The target is a tail fiber assembly protein from Pantoea.

Target sequence: MKIYYSLNSQGFYPEEMFDDYKAAGSLPDDLNEISQKKYEAFFNPPEGYGAVFDEKGPRITKLPGIDHIAVAENQRQIRLAEIGPATSTLQTKLLMGRKLTAEESSKLNSWMDYSDQLNELDISGAPEISWPDKPQEKSPH

Starting binder: SNPPKKWIVEAKVYLGNLVEEYSKEFDTEEEAEKEARRVLKELKEEYENSIYPAGINVYIEDPFGGIKFFPDQ

The predicted pose of the binder on its target:
């Protein structure tokens, strides 16, 4: 089955239906043939490719490669964002001038060490990153 | 028999692989086009700041089997 495309409508039209499109008044006047292989690839691109239909017509194009440095930075920021919620009560106690217990101080120090480790981590070797372990939460035993 | 004329809105999102898929039928082209534009806008906003490259395909299949593409531009 032959498939045509129109730049004006950005649409695809099977040849066997042309008479129906004409009867409906919706057959474009700028039709170009596309091979079955290209048509199928447009709707199921190979891994790493995306479909584009613009002024140059339907085609597949190589997607940008994964920016592993950007991914690693995002992963760092996600981990850093966990520190505030995990320490918020302890931070509030300090701001109010309350004393922390030895256990509370140890927990807060562990999270601050984790923060330092995250900020100091060299991510230039992404995606091979050795992420520091989060501080141990209390055992639920 | 003549099946009812249906316009089918389809949307697919690829982050390398297919990760999101949407399909809905409409009785008129006008309803389908409104939905296609809405879905395209929603998906573009959802993936605007994605650190992974996203391919977004939104299209309408008409009752004749033709397809109108709504580009990610």
């Amino acid at each position: 089955m032959k498939i045509y495309y129109s730049l004006n409508s950005q649409g695809f039209y099977p040849e066997e239906m042309f008479d129906d499109y004409k009867a409906a008044g919706s057959l474009p006047d700028d039709l170009n043939e596309i091979s079955q292989k290209k048509y199928e690839a447009f709707f199921n691109p190979p891994e790493g490719y995306g479909a584009v239909f613009d002024e140059k017509g339907p085609r597949i194009t190589k997607l940008p490669g994964i920016d592993h440095i950007a991914v690693a930075e995002n992963q760092r920021q996600i981990r850093l964002a966990e520190i505030g919620p995990a320490t918020s009560t302890l931070q509030t106690k300090l701001l109010m001038g309350r004393k922390l217990t030895a256990e509370e101080s140890s927990k807060l120090n562990s999270w601050m060490d984790y923060s330092d480790q995250l900020n100091e981590l060299d991510i230039s070797g992404a995606p091979e990153i050795s992420w520091p372990d989060k501080p141990q939460e209390k055992s639920p035993h | 028999s003549n099946p009812p004329k249906k316009w089918i809105v389809e949307a697919k999102v690829y982050l390398g692989n297919l990760v999101e898929e949407y399909s809905k039928e409409f009785d008129t082209e006008e309803e389908a086009e409104k939905e296609a534009r809405r879905v395209l806008k929603e998906l573009k906003e959802e993936y605007e700041n994605s650190i992974y490259p996203a391919g977004i395909n939104v299209y309408i299949e008409d009752p004749f089997g033709g397809i109108k593409f709504f580009p990610d531009q």

All structures and outcomes described here were computed, and none was measured in an experiment.

## Design 1: K68G

Binder K68, on strand 4, only grazed the target's S9, Q10 and G11. Replacing it with glycine ranked worse than the start, and no reliable complex emerged. Glycine may have loosened a strand whose neighboring residues, I67 and F69, formed backbone hydrogen bonds with target F12 and Q10.

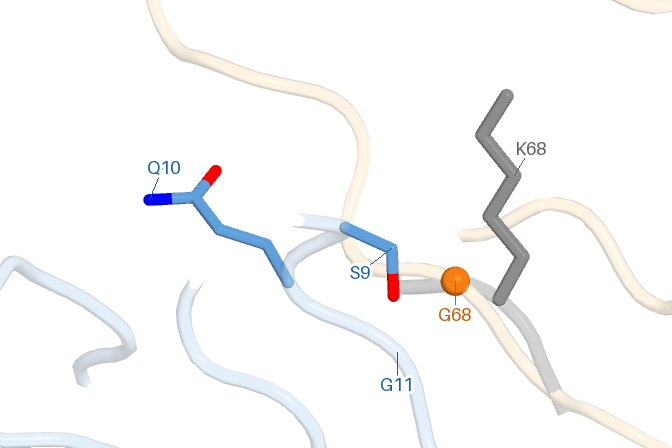
K68G beside target S9, Q10 and G11, with the old side chain gray, the new one orange and target residues blue. In every panel, a dashed line is a polar contact in that particular model; a bond that most other predictions lack is treated as absent in the text.

## Design 2: F69Y

Binder F69 also rested against target F42 and F53. Tyrosine here ranked level with the start and was not kept. Both the aromatic packing and the backbone bond to Q10 survived, so the hydroxyl apparently fitted without adding anything.

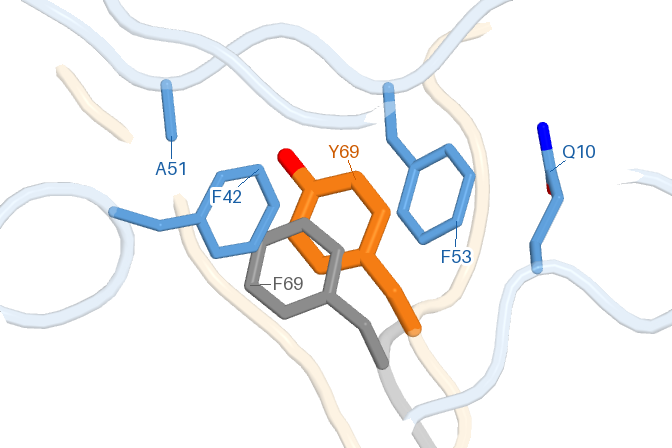
F69Y with target Q10, F42, A51 and F53.

## Design 3: G16Q/I51L

Both mutations lay in binder loops, where G16 brushed target E47 and I51 packed against target V71 and N74. The pair outperformed the start in silico and became the best design so far. L51 added target A70 to the existing contacts, while Q16 lightly touched E47 and I66. Leucine may fit this patch more fully, but neither mutation was tested alone.

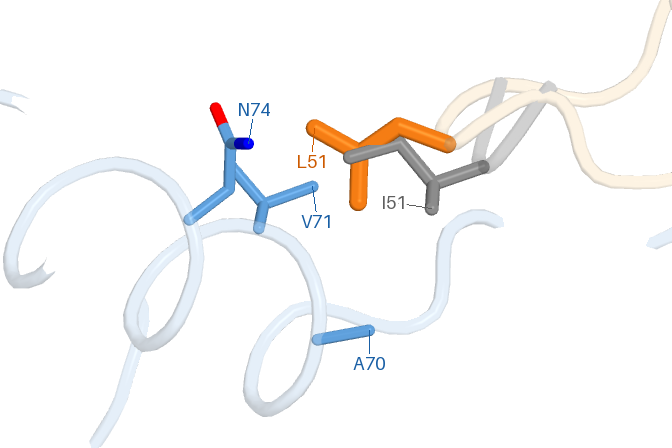
I51L with target A70, V71 and N74.

## Design 4: L51F

Phenylalanine replaced the binder leucine lying against target A70, V71 and N74. It was predicted to impair binding and was dropped. The ring reached the same residues, so the contacts do not explain the loss, though a flat, rigid side chain may fit less comfortably.

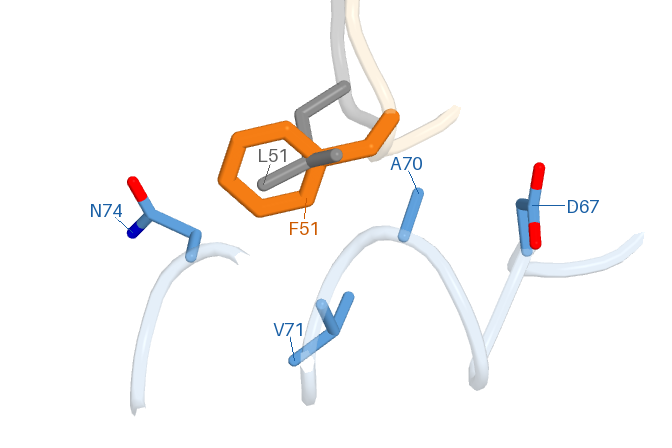
L51F with target D67, A70, V71 and N74.

## Design 5: Y52W/F64R/G65L/Q73A

In the binder, Y52 lay against target I66 and V71, and F64 against M17, D20, Y21 and A24. G65 skimmed target P14 and Y21, and Q73 skimmed D54. The combination ranked far worse than the best design so far and was discarded. It could not be placed on the target with confidence. A charge on the largely hydrophobic patch at 64, or crowding at 65, could be responsible, but the mutations cannot be separated.

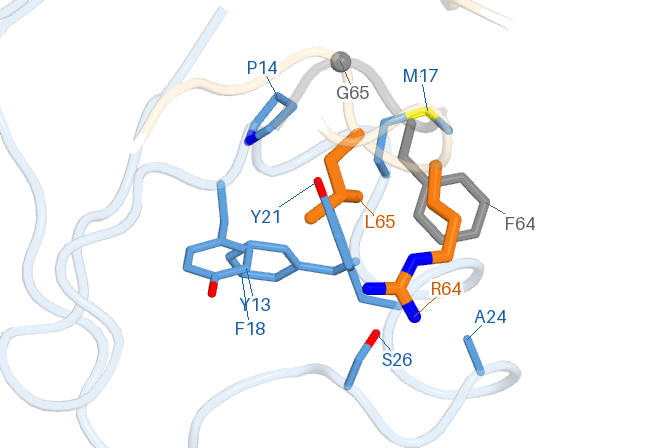
F64R and G65L, laid onto the earlier design's pose, with target Y13, P14, M17, F18, Y21, A24 and S26.

## Design 6: Q73T

The binder's C-terminal glutamine had only a glancing contact with target D54. Threonine left the ranking essentially unchanged and was not adopted. It made no lasting contact, suggesting that the touch on D54 mattered little.

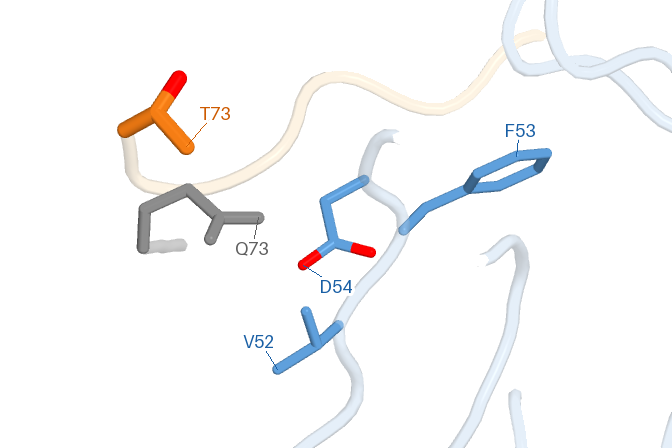
Q73T with target V52, F53 and D54.

## Design 7: L51S

Serine took the place of binder L51 against target A70, V71 and N74. This design was inferior by the score, so leucine stayed. S51 reached A70 and V71 but not N74. Together with the phenylalanine result, this suggests a preference for a medium-sized aliphatic side chain.

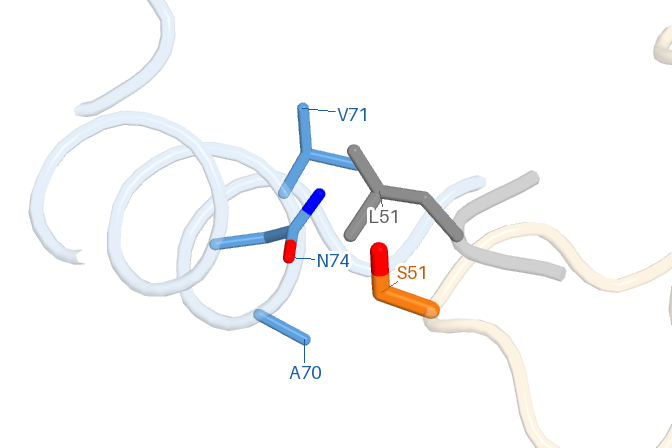
L51S with target A70, V71 and N74.

## Design 8: G66Y

Binder G66, on strand 4, hydrogen-bonded through its backbone to target Y21. Tyrosine was predicted to impair binding severely and was rejected. The model found no dependable binding arrangement. Probably the backbone approaches the target too closely here to leave room for a ring.

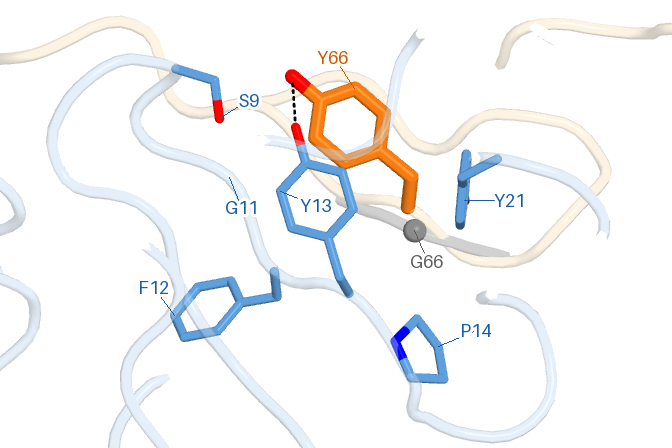
G66Y with target S9, G11, F12, Y13, P14 and Y21.

## Design 9: L51F/K68V

This design combined phenylalanine at binder L51, on the target's A70/V71/N74 patch, with valine at K68, at the edge of target S9, Q10 and G11. It underperformed in silico and was set aside. F51 lost V71, while V68 kept the lysine's faint contacts. Binder Y52 also came away from target I66, and binder P71 from target Q10. Since L51F had already ranked worse alone, valine's part is uncertain.

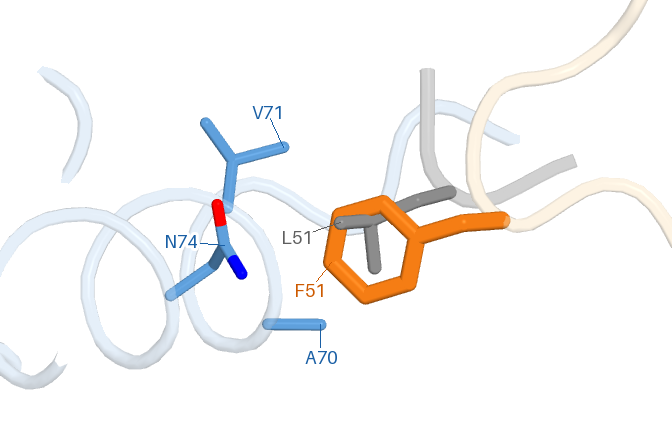
L51F with target A70, V71 and N74.

## Design 10: K68R

Arginine preserved the charge of binder K68 beside target S9, Q10 and G11. The design ranked worse, and lysine remained. The light contacts were unchanged and offer no explanation. Since arginine also fell short, neither backbone flexibility nor charge alone accounts for the preference for lysine.

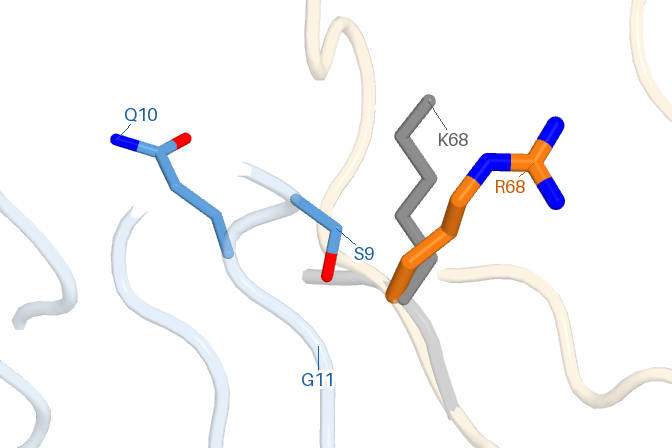
K68R with target S9, Q10 and G11.

## Design 11: G65A

Alanine added a methyl group to binder G65, which brushed target P14 and Y21. Predicted binding was about the same, and the mutation was not retained. A65 lightly touched target Y13, Y21 and S26. Binder K5 gained a salt bridge to target D20, K12 a hydrogen bond to the F43 backbone, and Y14 packing against P45. Meanwhile, binder D62 lost its hydrogen bond and packing with target Y21, and F64 left M17. The gains and losses may have canceled.

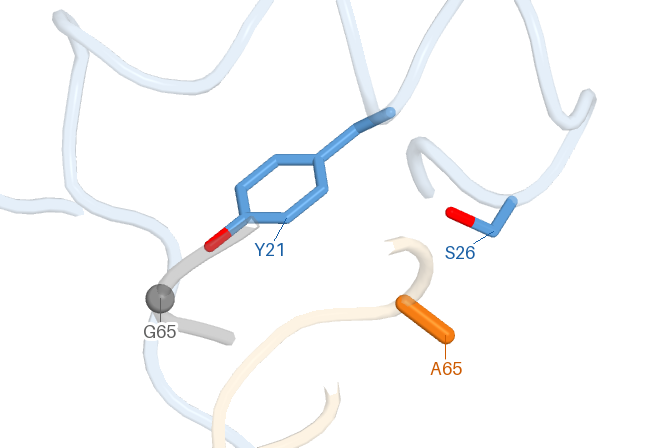
G65A with target Y21 and S26, the old binder laid onto the new pose.

## Design 12: G55I

Binder G55, on strand 3, had no persistent contact with the target. Isoleucine was superior by the score, making this the best design so far. I55 packed against target V52. Binder K12 also hydrogen-bonded to the target's F43 backbone, and Y14 settled against G50 and L63. In exchange, binder L51, P53 and F64 lost target N74, P64 and A24, respectively. A β-branched hydrophobic residue suits a strand, and this one probably filled unused space and reseated the binder.

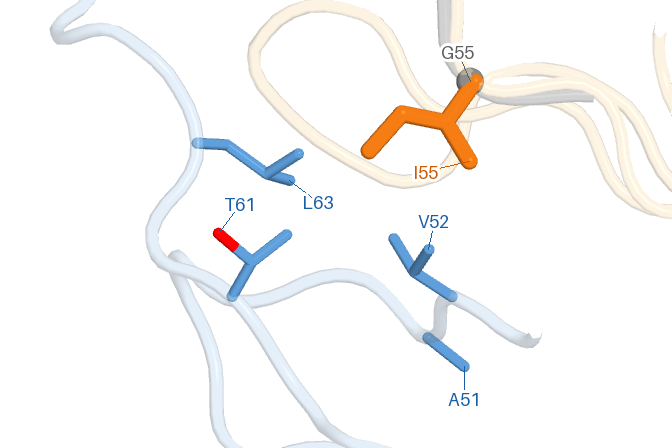
G55I with target A51, V52, T61 and L63, the old binder laid onto the new pose.

## Design 13: N57S

Farther along strand 3, binder N57 hydrogen-bonded to the backbone of target A51. Shortening it to serine underperformed the best design so far in silico, so asparagine stayed. S57 made no steady contact, probably because it could not reach that backbone. Added packing of binder L51, P53 and I55 against target N74, P64 and L63, respectively, did not compensate.

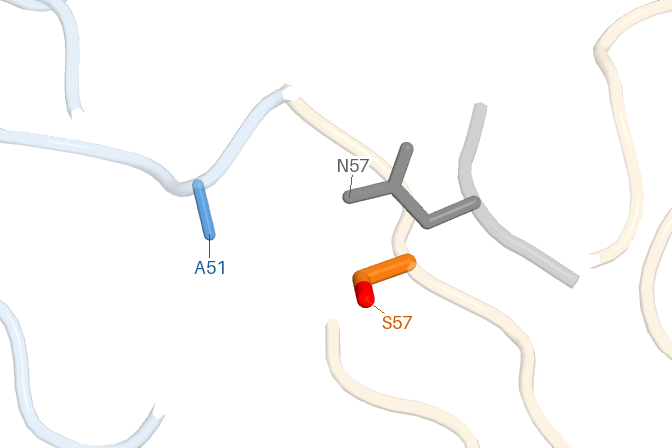
N57S with target A51.

## Design 14: N17D/N57S

Here serine at binder N57, the partner of target A51, was paired with aspartate at N17, a loop residue grazing target L63. The design ranked far worse and was discarded. Neither new residue held a contact. Binder I55 moved from target V52 to L63, while L51 gained N74 and Y52 gained V71. The drop exceeded that of N57S alone, suggesting a further cost from N17D, perhaps from placing a charge near hydrophobic L63.

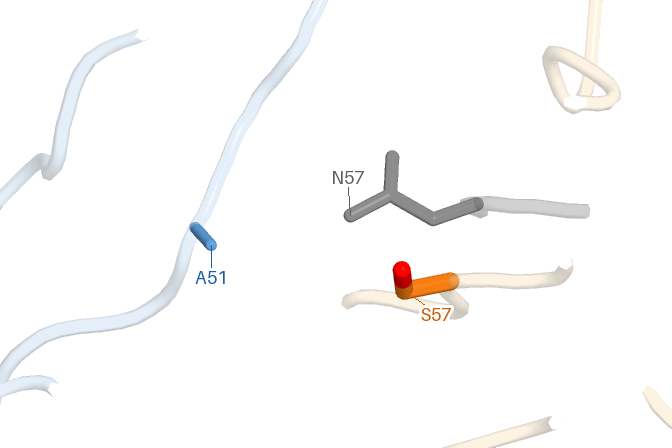
N57S with target A51.

## Design 15: E10Q/S23R/F64L/P71K

Binder E10 and S23, on strands 1 and 2, had no stable target contacts. F64 lay against target M17, D20 and Y21, and P71 just reached target Q10. Together the mutations were predicted to improve binding and were carried forward. L64 and K71 kept their predecessors' partners, binder Q10 and R23 stayed out of contact, and binder F69 lost its packing against target F12. The contacts do not explain the gain. A more positive binder might suit this acidic target, but no single mutation can be credited.

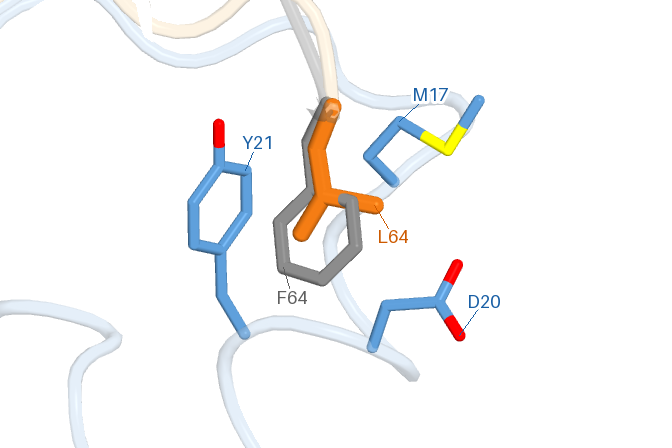
F64L with target M17, D20 and Y21.

## Design 16: P3F

Binder P3, in the N-terminal loop, made no regular contact with the target. Phenylalanine made no clear difference in silico and was not kept. It too stayed off the interface, presumably too far away to matter.

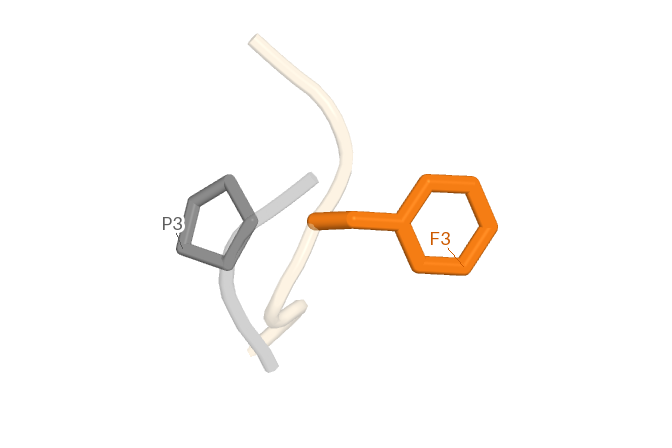
P3F, with no target residue close enough to be drawn.

## What the target wants

Design 15 was the best overall. It carried E10Q/G16Q/S23R/I51L/G55I/F64L/P71K, ranked far better than the start, and had a confidently predicted interface.

Final binder: SNPPKKWIVQAKVYLQNLVEEYRKEFDTEEEAEKEARRVLKELKEEYENSLYPAIINVYIEDPLGGIKFFKDQ

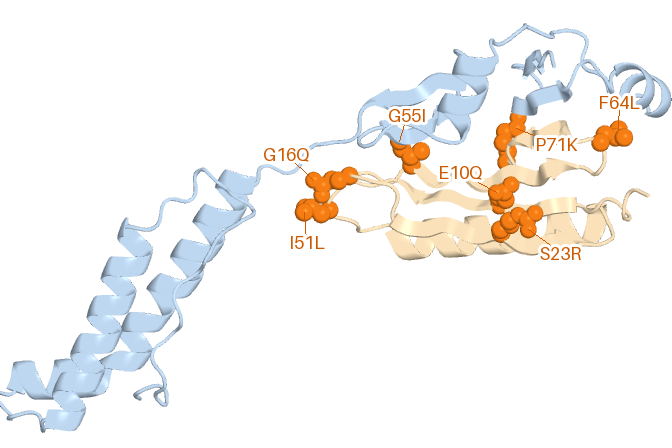
The final complex, with the target pale blue, the binder pale orange and side chains that differ from the start as orange spheres.

The predictions favor a binder that pairs strand 4 with the target's Q10–F12 strand through the backbones of F69 and I67. Their side chains supply hydrophobic cover, with I67 on target F12 and F43, and an aromatic at 69 (phenylalanine or tyrosine) on F42 and F53. Target Y21 takes hydrogen bonds from binder D62 and the G66 backbone, while leucine or phenylalanine at binder 64 covers the patch around M17 and Y21.

On strand 3, the models favor a hydrophobic residue such as isoleucine at 55 against target V52, and asparagine at 57 to reach the A51 backbone. Other modelled contacts were not probed individually. Binder K12 and Y59 engaged target F43, Y14 lay on P45, G50 and L63, Y52 lay on P64, and Q16 bonded to the G65 backbone and packed against I66.

The predictions argue against a bulky residue at binder 66, a shorter one at 57, aspartate at 17 alongside that shortening, and glycine or arginine in place of K68. At 51 they preferred leucine to serine or phenylalanine, although that position was no longer a main contact in the final model. The substitutions tried alone at binder positions 3 and 73 made little difference.